The starting design is a 121-residue nanobody (VHH) directed at a GyrI-like domain-containing protein from a Chloroflexota bacterium. All structures and binding effects described here are computed, not measured.

Target sequence: MTNDGLVRLDPIDVMYVRDVGSPGAEAFAELEAAVGLRGRRFYGVFDPRSARYRACVRRHQDDDPAGLGLRGATIAGGLYATERLRGDYDELIARIAPTFEAMVARHGGDPARPSIEFYRRHDEIVLYLPVSES

Starting nanobody: QVQLVESGGGVVQPGRSLRLSCAASGFGSSNDVIGWYRQAPGKQRELVASILVLYDLINYADSVKGRFTISRDNSKNTMYLQMNSLKPEDTAVYYCAKREVGYRAGSNTYWGQGTQVTVSS

Predicted starting complex, target first:
């Protein structure tokens, strides 16, 4: 990606299992068991103020979170810095933290809103860092 | 390999101060949560103070606010806990910890071996 790395997102309605103190594959596995993989978009959502993580799946119009044993929430829209990571999955996971660090150094970041990891494909993660609008 | 080594524990009288140090192989990684936890006999380990490295966001347990101060020196890969106005209920083994936030694949938490702090007359 060769642009300035900023995008404006619409709010994203999501479902999640629970807030966790540290992220874990188990919460994503529970989501996948509840909704299946086909046609689904999965997000990691980290709130820096509480240090809480949510494993999230995008809510479709027909979803009933309570009936699935899930909780509803909305990821705030607004201005985000973005970076796309492609490659081998284990290498991508290791790149998440350094990439967010570089994004904060470049754009500042807005700790009042959560950071977002979009697990687009097995070999592709898109990172979104909230940034303040001037 | 991440290794964490605490030091600075001891026996002190109520009202006195101690400073704990934690030497580590790296506290500079973003998205890490680094901090101090404590465990009193018969109780579960509890958070005392933490820093979210990405934003330098600091959190304290209510029981230590105003008395304890967490800090770090990245040039020395060291985290500190200044403990003032110590009370008998602060008696515990204190652990430094580093949580690498590895979101979907899970996370690794690294713990030191602990240093004893005893506050008694």

Numbering is sequential along each chain, not by an antibody scheme, and mutations are always in the binder.

In the binder's CDR1, S30 hydrogen-bonds to the backbone of target A97 and rests against target E101. In CDR2, L52, L54, Y55 and L57 cover a largely nonpolar target surface formed by F46, P48, F100, V104, G109 and P111. In CDR3, Y103 and A105 meet target I96 and I93, respectively, and S107 hydrogen-bonds to target S22. Binder R104 lies against target F28 and Y119, forms a salt bridge with E32, and hydrogen-bonds through its backbone to A25 and Y119.

## Step 1: positions 55 and 104

Y to L at position 55 with R to Y at position 104 is predicted to be deleterious. The variant cannot be placed reliably on the target. Losing the aromatic ring beside target P48, the charge facing target E32, or both may be responsible.

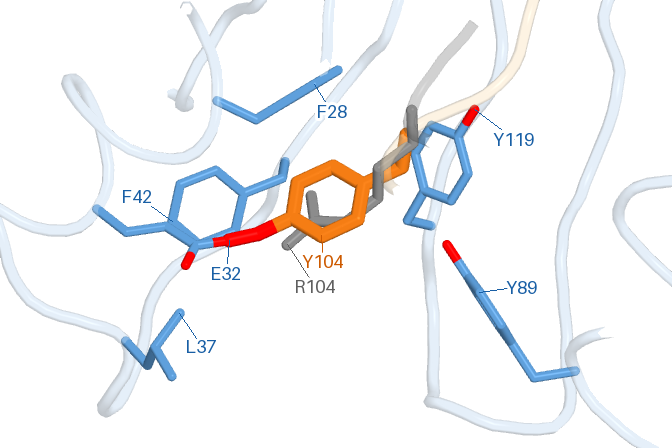
R to Y at position 104, with the old side chain gray, the new one orange, and target residues including F28, E32 and Y119 blue. Dashes in these pictures mark polar contacts in a single prediction; some don't hold up in repeat predictions, and the text doesn't count them.

## Step 2: positions 55 and 57

Combining Y to N at position 55 with L to F at position 57 is expected to give a weaker binder. Both original residues touch target P48, and the variant has no dependable binding geometry. Asparagine offers less nonpolar surface and phenylalanine needs more room, but their effects are not separable.

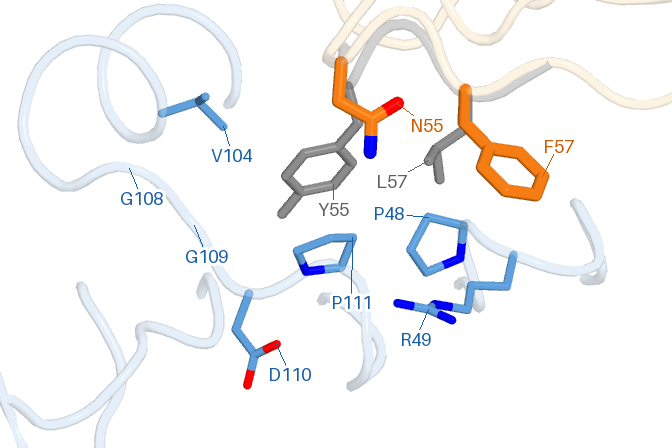
Y to N at position 55 and L to F at position 57, overlaid on the earlier pose near target P48, R49 and P111.

## Step 3: positions 103 and 107

With Y to D at position 103 and S to N at position 107, the design is less likely to bind, by the model. Its placement is uncertain. Aspartate may suit nonpolar target I96 poorly, and asparagine may not reproduce serine's hydrogen bond to target S22.

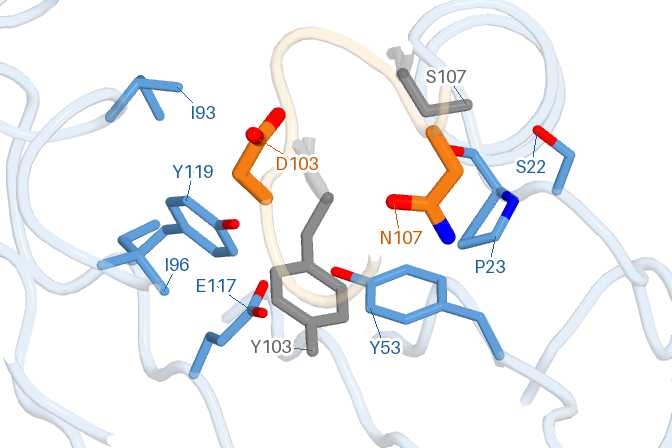
Y to D at position 103 and S to N at position 107, near target S22, I93 and I96.

## Step 4: position 55

Alone, Y to V at position 55 is predicted to be deleterious. No reliable complex emerges. Valine is hydrophobic but probably too short to span target P48, V104, G109 and P111 as tyrosine does.

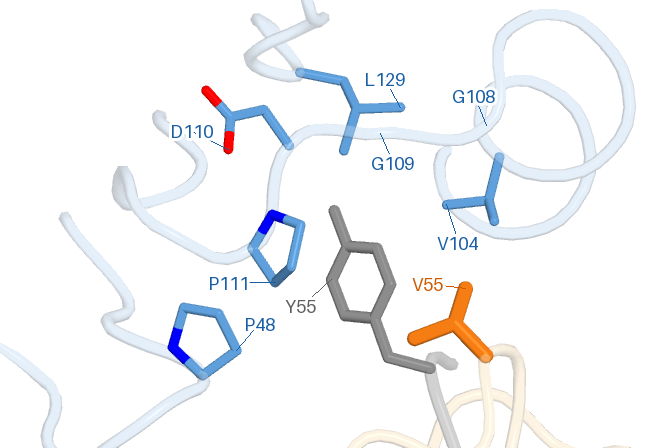
Y to V at position 55, among target P48, V104, G109 and P111.

## Step 5: positions 99 and 103

R to T at position 99 with Y to H at position 103 is predicted to be neutral, so the starting design remains the incumbent. Either residue at position 99 only grazes target G21 and S22. Histidine keeps the contact with target I96, reaches I93 and makes a backbone hydrogen bond to E117, yet the pair brings no net gain.

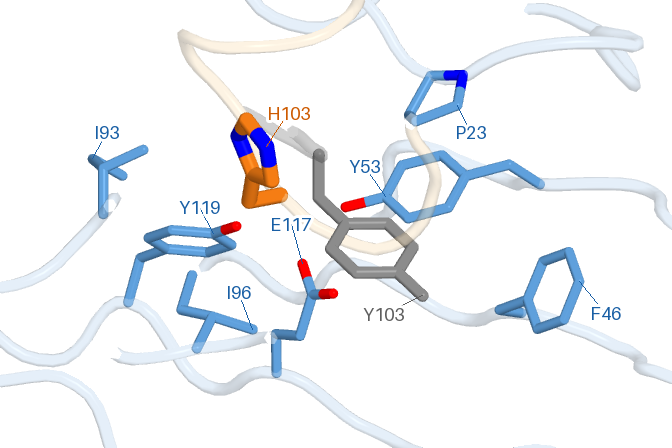
Y to H at position 103, near target I93, I96 and E117.

## Step 6: positions 103 and 104

The variant carrying Y to N at position 103 and R to E at position 104 is expected to be a weaker binder. Its contacts are unresolved. Repulsion is plausible, since glutamate replaces the positive partner of target E32 with a like charge.

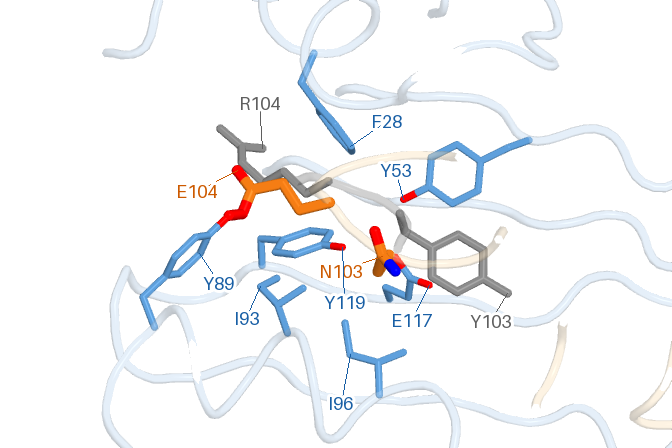
Y to N at position 103 and R to E at position 104, near target F28, I96 and Y119.

## Step 7: position 30

S to D at position 30 makes binding less likely, by the model. Serine bonds to the backbone of target A97 beside E101, where another carboxylate could be repelled. Without a trustworthy pose, this remains conjecture.

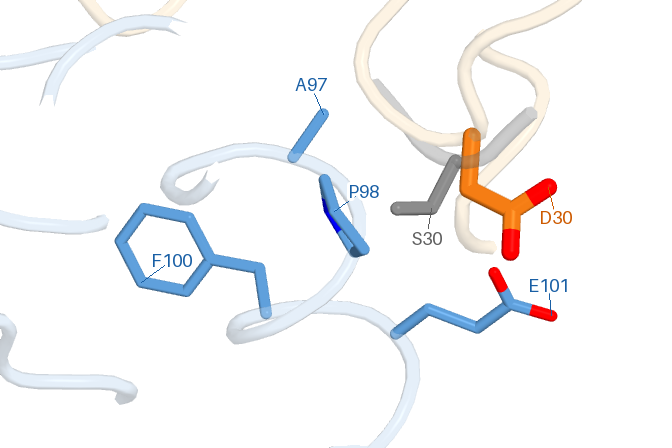
S to D at position 30, beside target A97 and E101.

## Step 8: position 104

R to P at position 104 is predicted to be deleterious. The model settles on no clear arrangement. Proline lacks both a charge for target E32 and a backbone NH, which may be needed for the bond to target A25.

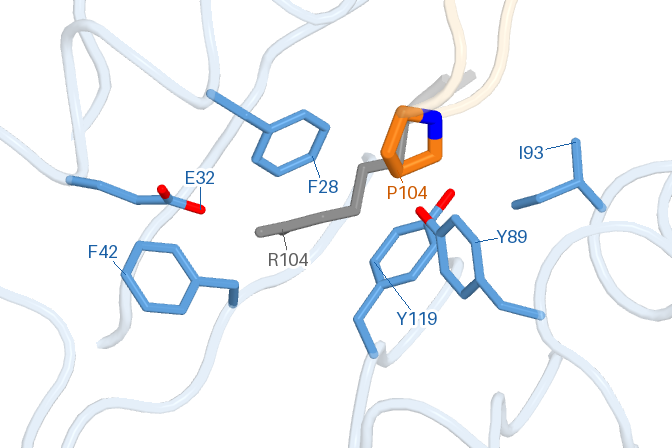
R to P at position 104, near target F28, E32 and Y119.

## Step 9: positions 103 and 104

The variant carrying Y to N at position 103 and R to K at position 104 is expected to be a much stronger binder and becomes the incumbent. Asparagine touches target I93 as well as I96, while lysine retains all of arginine's interactions, including the salt bridge to target E32. Such similar contacts do not explain the size of the gain. Comparison with step 6 favors lysine over glutamate, but neither mutation can be credited alone for the advance over the start.

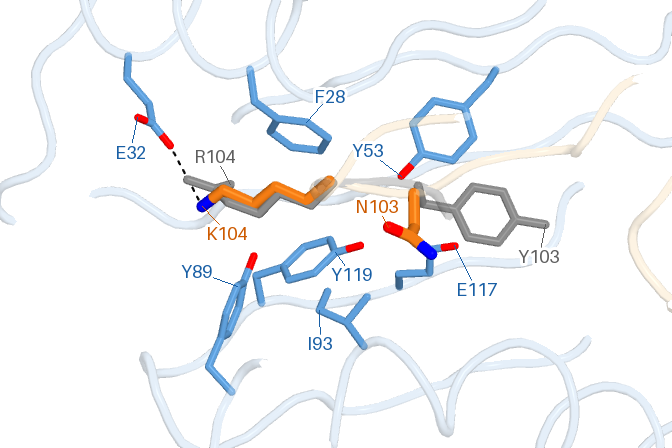
Y to N at position 103 and R to K at position 104, near target F28, E32, I93 and Y119.

## Step 10: position 103

N to F at position 103 is predicted to be strongly deleterious. Asparagine sits against target I93 and I96, whereas the phenylalanine variant finds no convincing placement. Despite these hydrophobic neighbors, the site may prefer a compact polar residue.

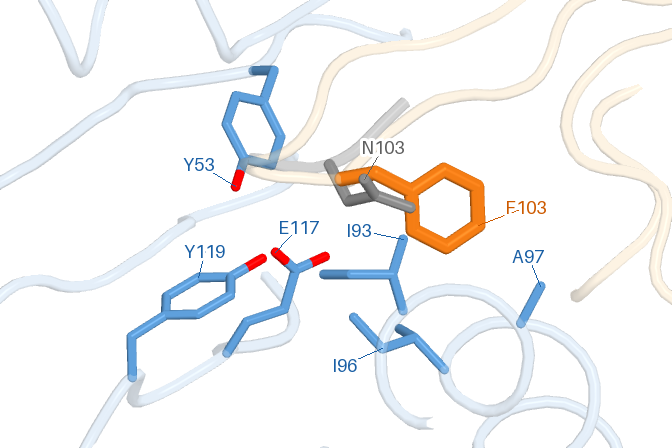
N to F at position 103, near target Y53, I93 and I96.

## Step 11: positions 31 and 52

N to M at position 31 with L to F at position 52 is predicted to be beneficial, and both are carried forward. Asparagine contacts only target A97; methionine also reaches F100 and E101. Phenylalanine keeps leucine's partners, target F46 and P48. Elsewhere, binder S29 gains a hydrogen bond to target E101, and binder V33 meets target A51. Fuller nonpolar packing by either new residue could account for the gain.

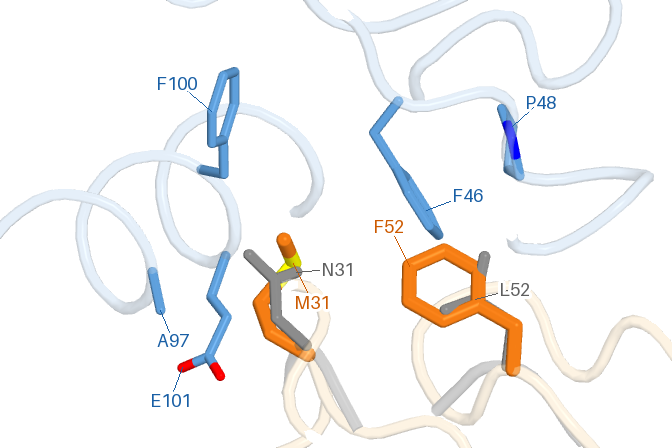
N to M at position 31 and L to F at position 52, with target F46, P48, A97 and F100.

## Step 12: position 103

After N to R at position 103, the design is far less likely to bind, by the model. The residue trades its contacts with target I93 and I96 for a backbone hydrogen bond to target E117. Binder M31 and A105 also lose touch with target E101 and I93, respectively, suggesting that the long, charged side chain disturbs the wider fit.

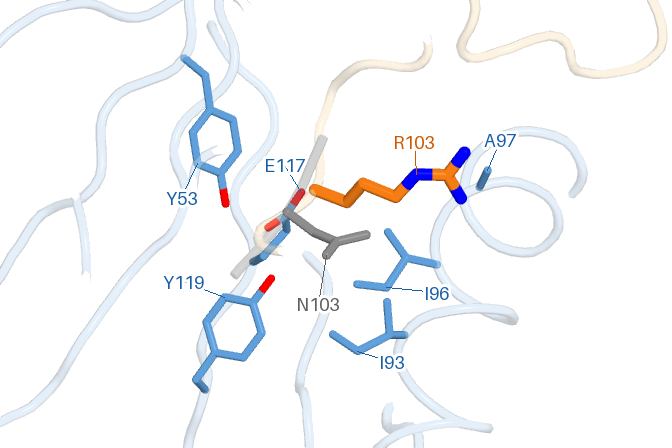
N to R at position 103, near target I93, I96 and E117.

## Step 13: positions 55 and 101

Y to H at position 55 with V to K at position 101 is expected to give a much weaker binder. Histidine retains target P111 but loses P48, V104 and G109. Lysine keeps valine's contact with target F46 and adds a salt bridge to E117. The lost packing is a plausible cause, consistent with step 4, though lysine may carry its own cost.

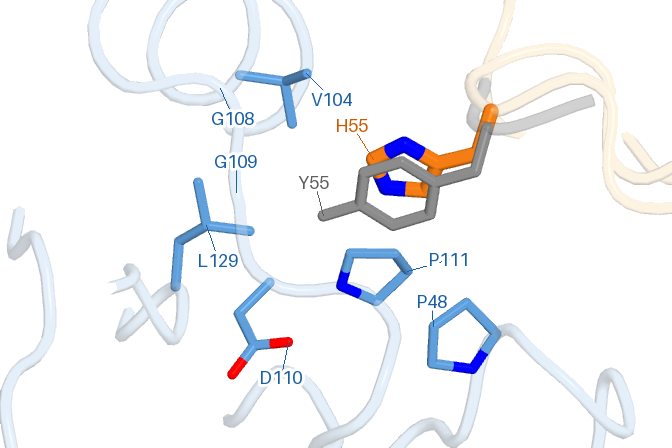
Y to H at position 55, near target P48, V104 and P111.

## Step 14: position 52

F to H at position 52 is predicted to be strongly deleterious. Both rings touch target F46 and P48, so the contacts alone offer no explanation. The more polar histidine is probably a poor match for this hydrophobic patch.

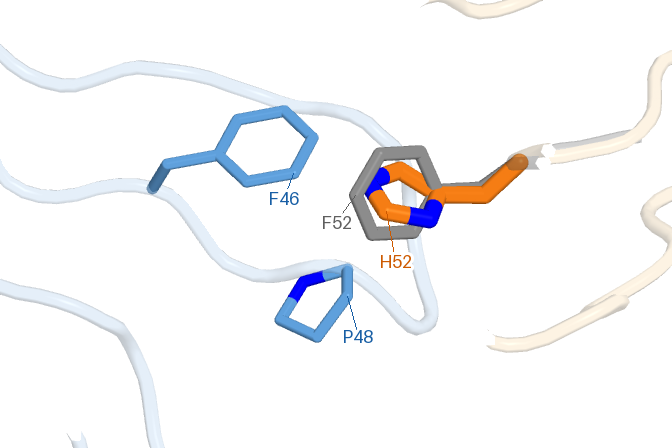
F to H at position 52, beside target F46 and P48.

## Step 15: position 99

R to G at position 99 lowers the modelled likelihood of binding. Although marginal in the starting design, this arginine now hydrogen-bonds to the backbones of target G21 and A51. Glycine makes no lasting contact, and binder N59 loses its bond to the backbone of target R49. Arginine's larger role, or glycine's flexibility, may explain the contrast with step 5.

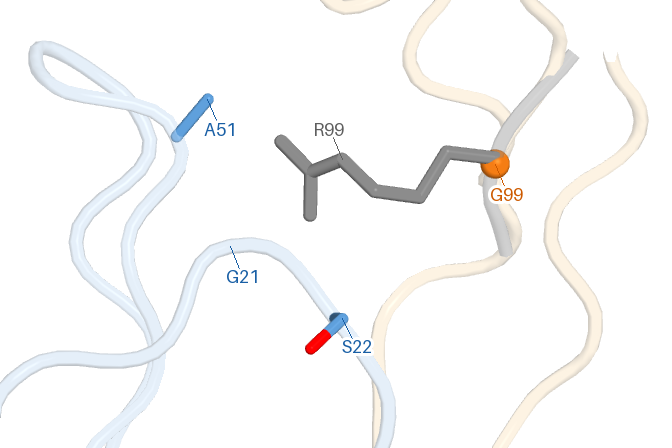
R to G at position 99, near target G21, S22 and A51.

## Step 16: position 105

A to G at position 105 is predicted to be beneficial, and the variant becomes the incumbent. Contact with target I93 fades, while binder S107 gains a backbone-to-backbone hydrogen bond with target P23. Removing the methyl group may let CDR3 settle into a more favorable conformation.

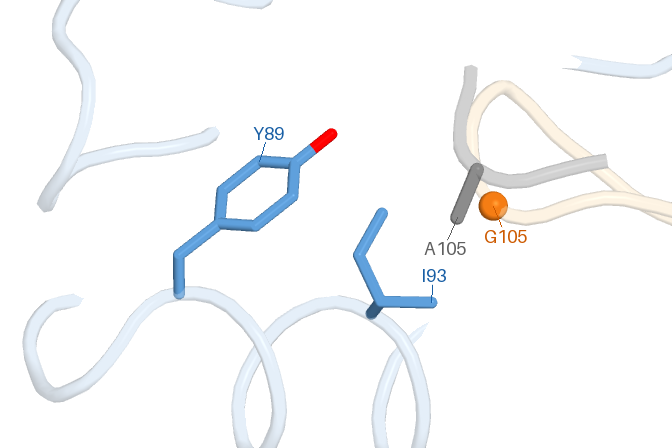
A to G at position 105, near target Y89 and I93.

## Step 17: positions 103 and 104

With N to Y at position 103 and K to P at position 104, the design is expected to be a far weaker binder. Tyrosine touches target I93 but not I96. Proline rests against target Y89, I93 and Y119, without lysine's salt bridge, backbone hydrogen bonds or contact with F28. Binder S107 also separates from target P23, and binder M31 from target E101. Both mutations may contribute.

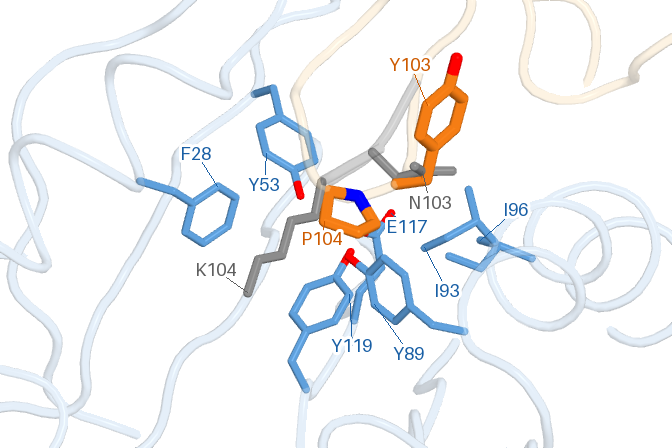
N to Y at position 103 and K to P at position 104, near target Y89, I93 and Y119.

## Step 18: position 54

L to I at position 54 leaves predicted binding essentially unchanged and is not retained. Isoleucine keeps the contact with target V104 and adds one with E101; the two similar side chains apparently serve equally well.

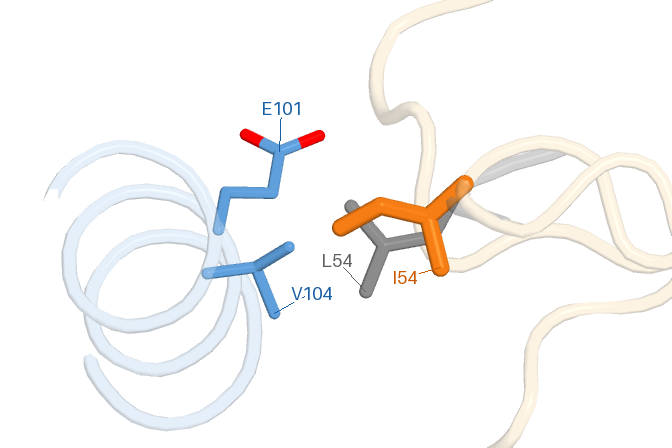
L to I at position 54, beside target E101 and V104.

## The resulting design and its interface

The best design is the incumbent from step 16, which differs from the start by M31, F52, N103, K104 and G105. It is expected to be a much stronger binder than the starting nanobody, and its interface is modelled with confidence.

Final nanobody: QVQLVESGGGVVQPGRSLRLSCAASGFGSSMDVIGWYRQAPGKQRELVASIFVLYDLINYADSVKGRFTISRDNSKNTMYLQMNSLKPEDTAVYYCAKREVGNKGGSNTYWGQGTQVTVSS

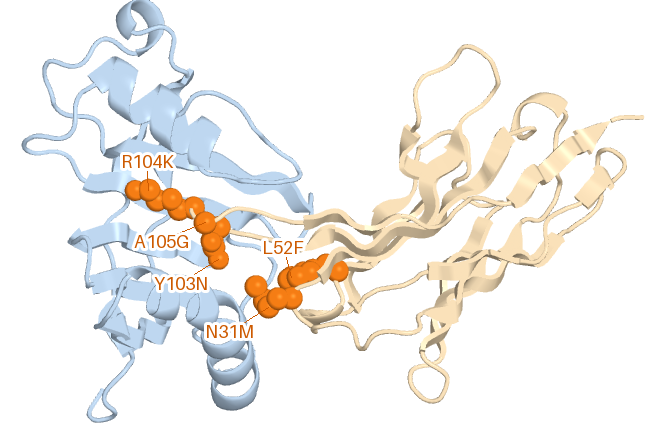
The whole final complex, with the target pale blue, the binder pale orange, and side chains that differ from the start as orange spheres.

The predictions favor a binder that pairs broad nonpolar packing with a charged CDR3 anchor. Around target F46, P48, V104 and P111, they favor hydrophobic and aromatic residues: binder F52 and Y55, supported by L57 and either leucine or isoleucine at position 54. Against the target helix bearing A97, F100 and E101, the preferred design places M31, whose benefit is not separated from that of F52, and hydrogen-bonding serines at positions 29 and 30.

In CDR3, the model favors a positive residue at position 104, lysine in the best design, that pairs with target E32 while its backbone bonds to A25 and Y119. The preferred neighbors are compact, uncharged N103 and flexible G105, with binder R99 and S107 bonding to the target backbone.

The predictions argue against acidic residues at binder positions 30 and 104, proline at 104, phenylalanine or arginine at 103, histidine at 52, smaller side chains at 55, and glycine at 99. An added hydrogen bond or salt bridge does not ensure better predicted binding, particularly when existing packing is lost.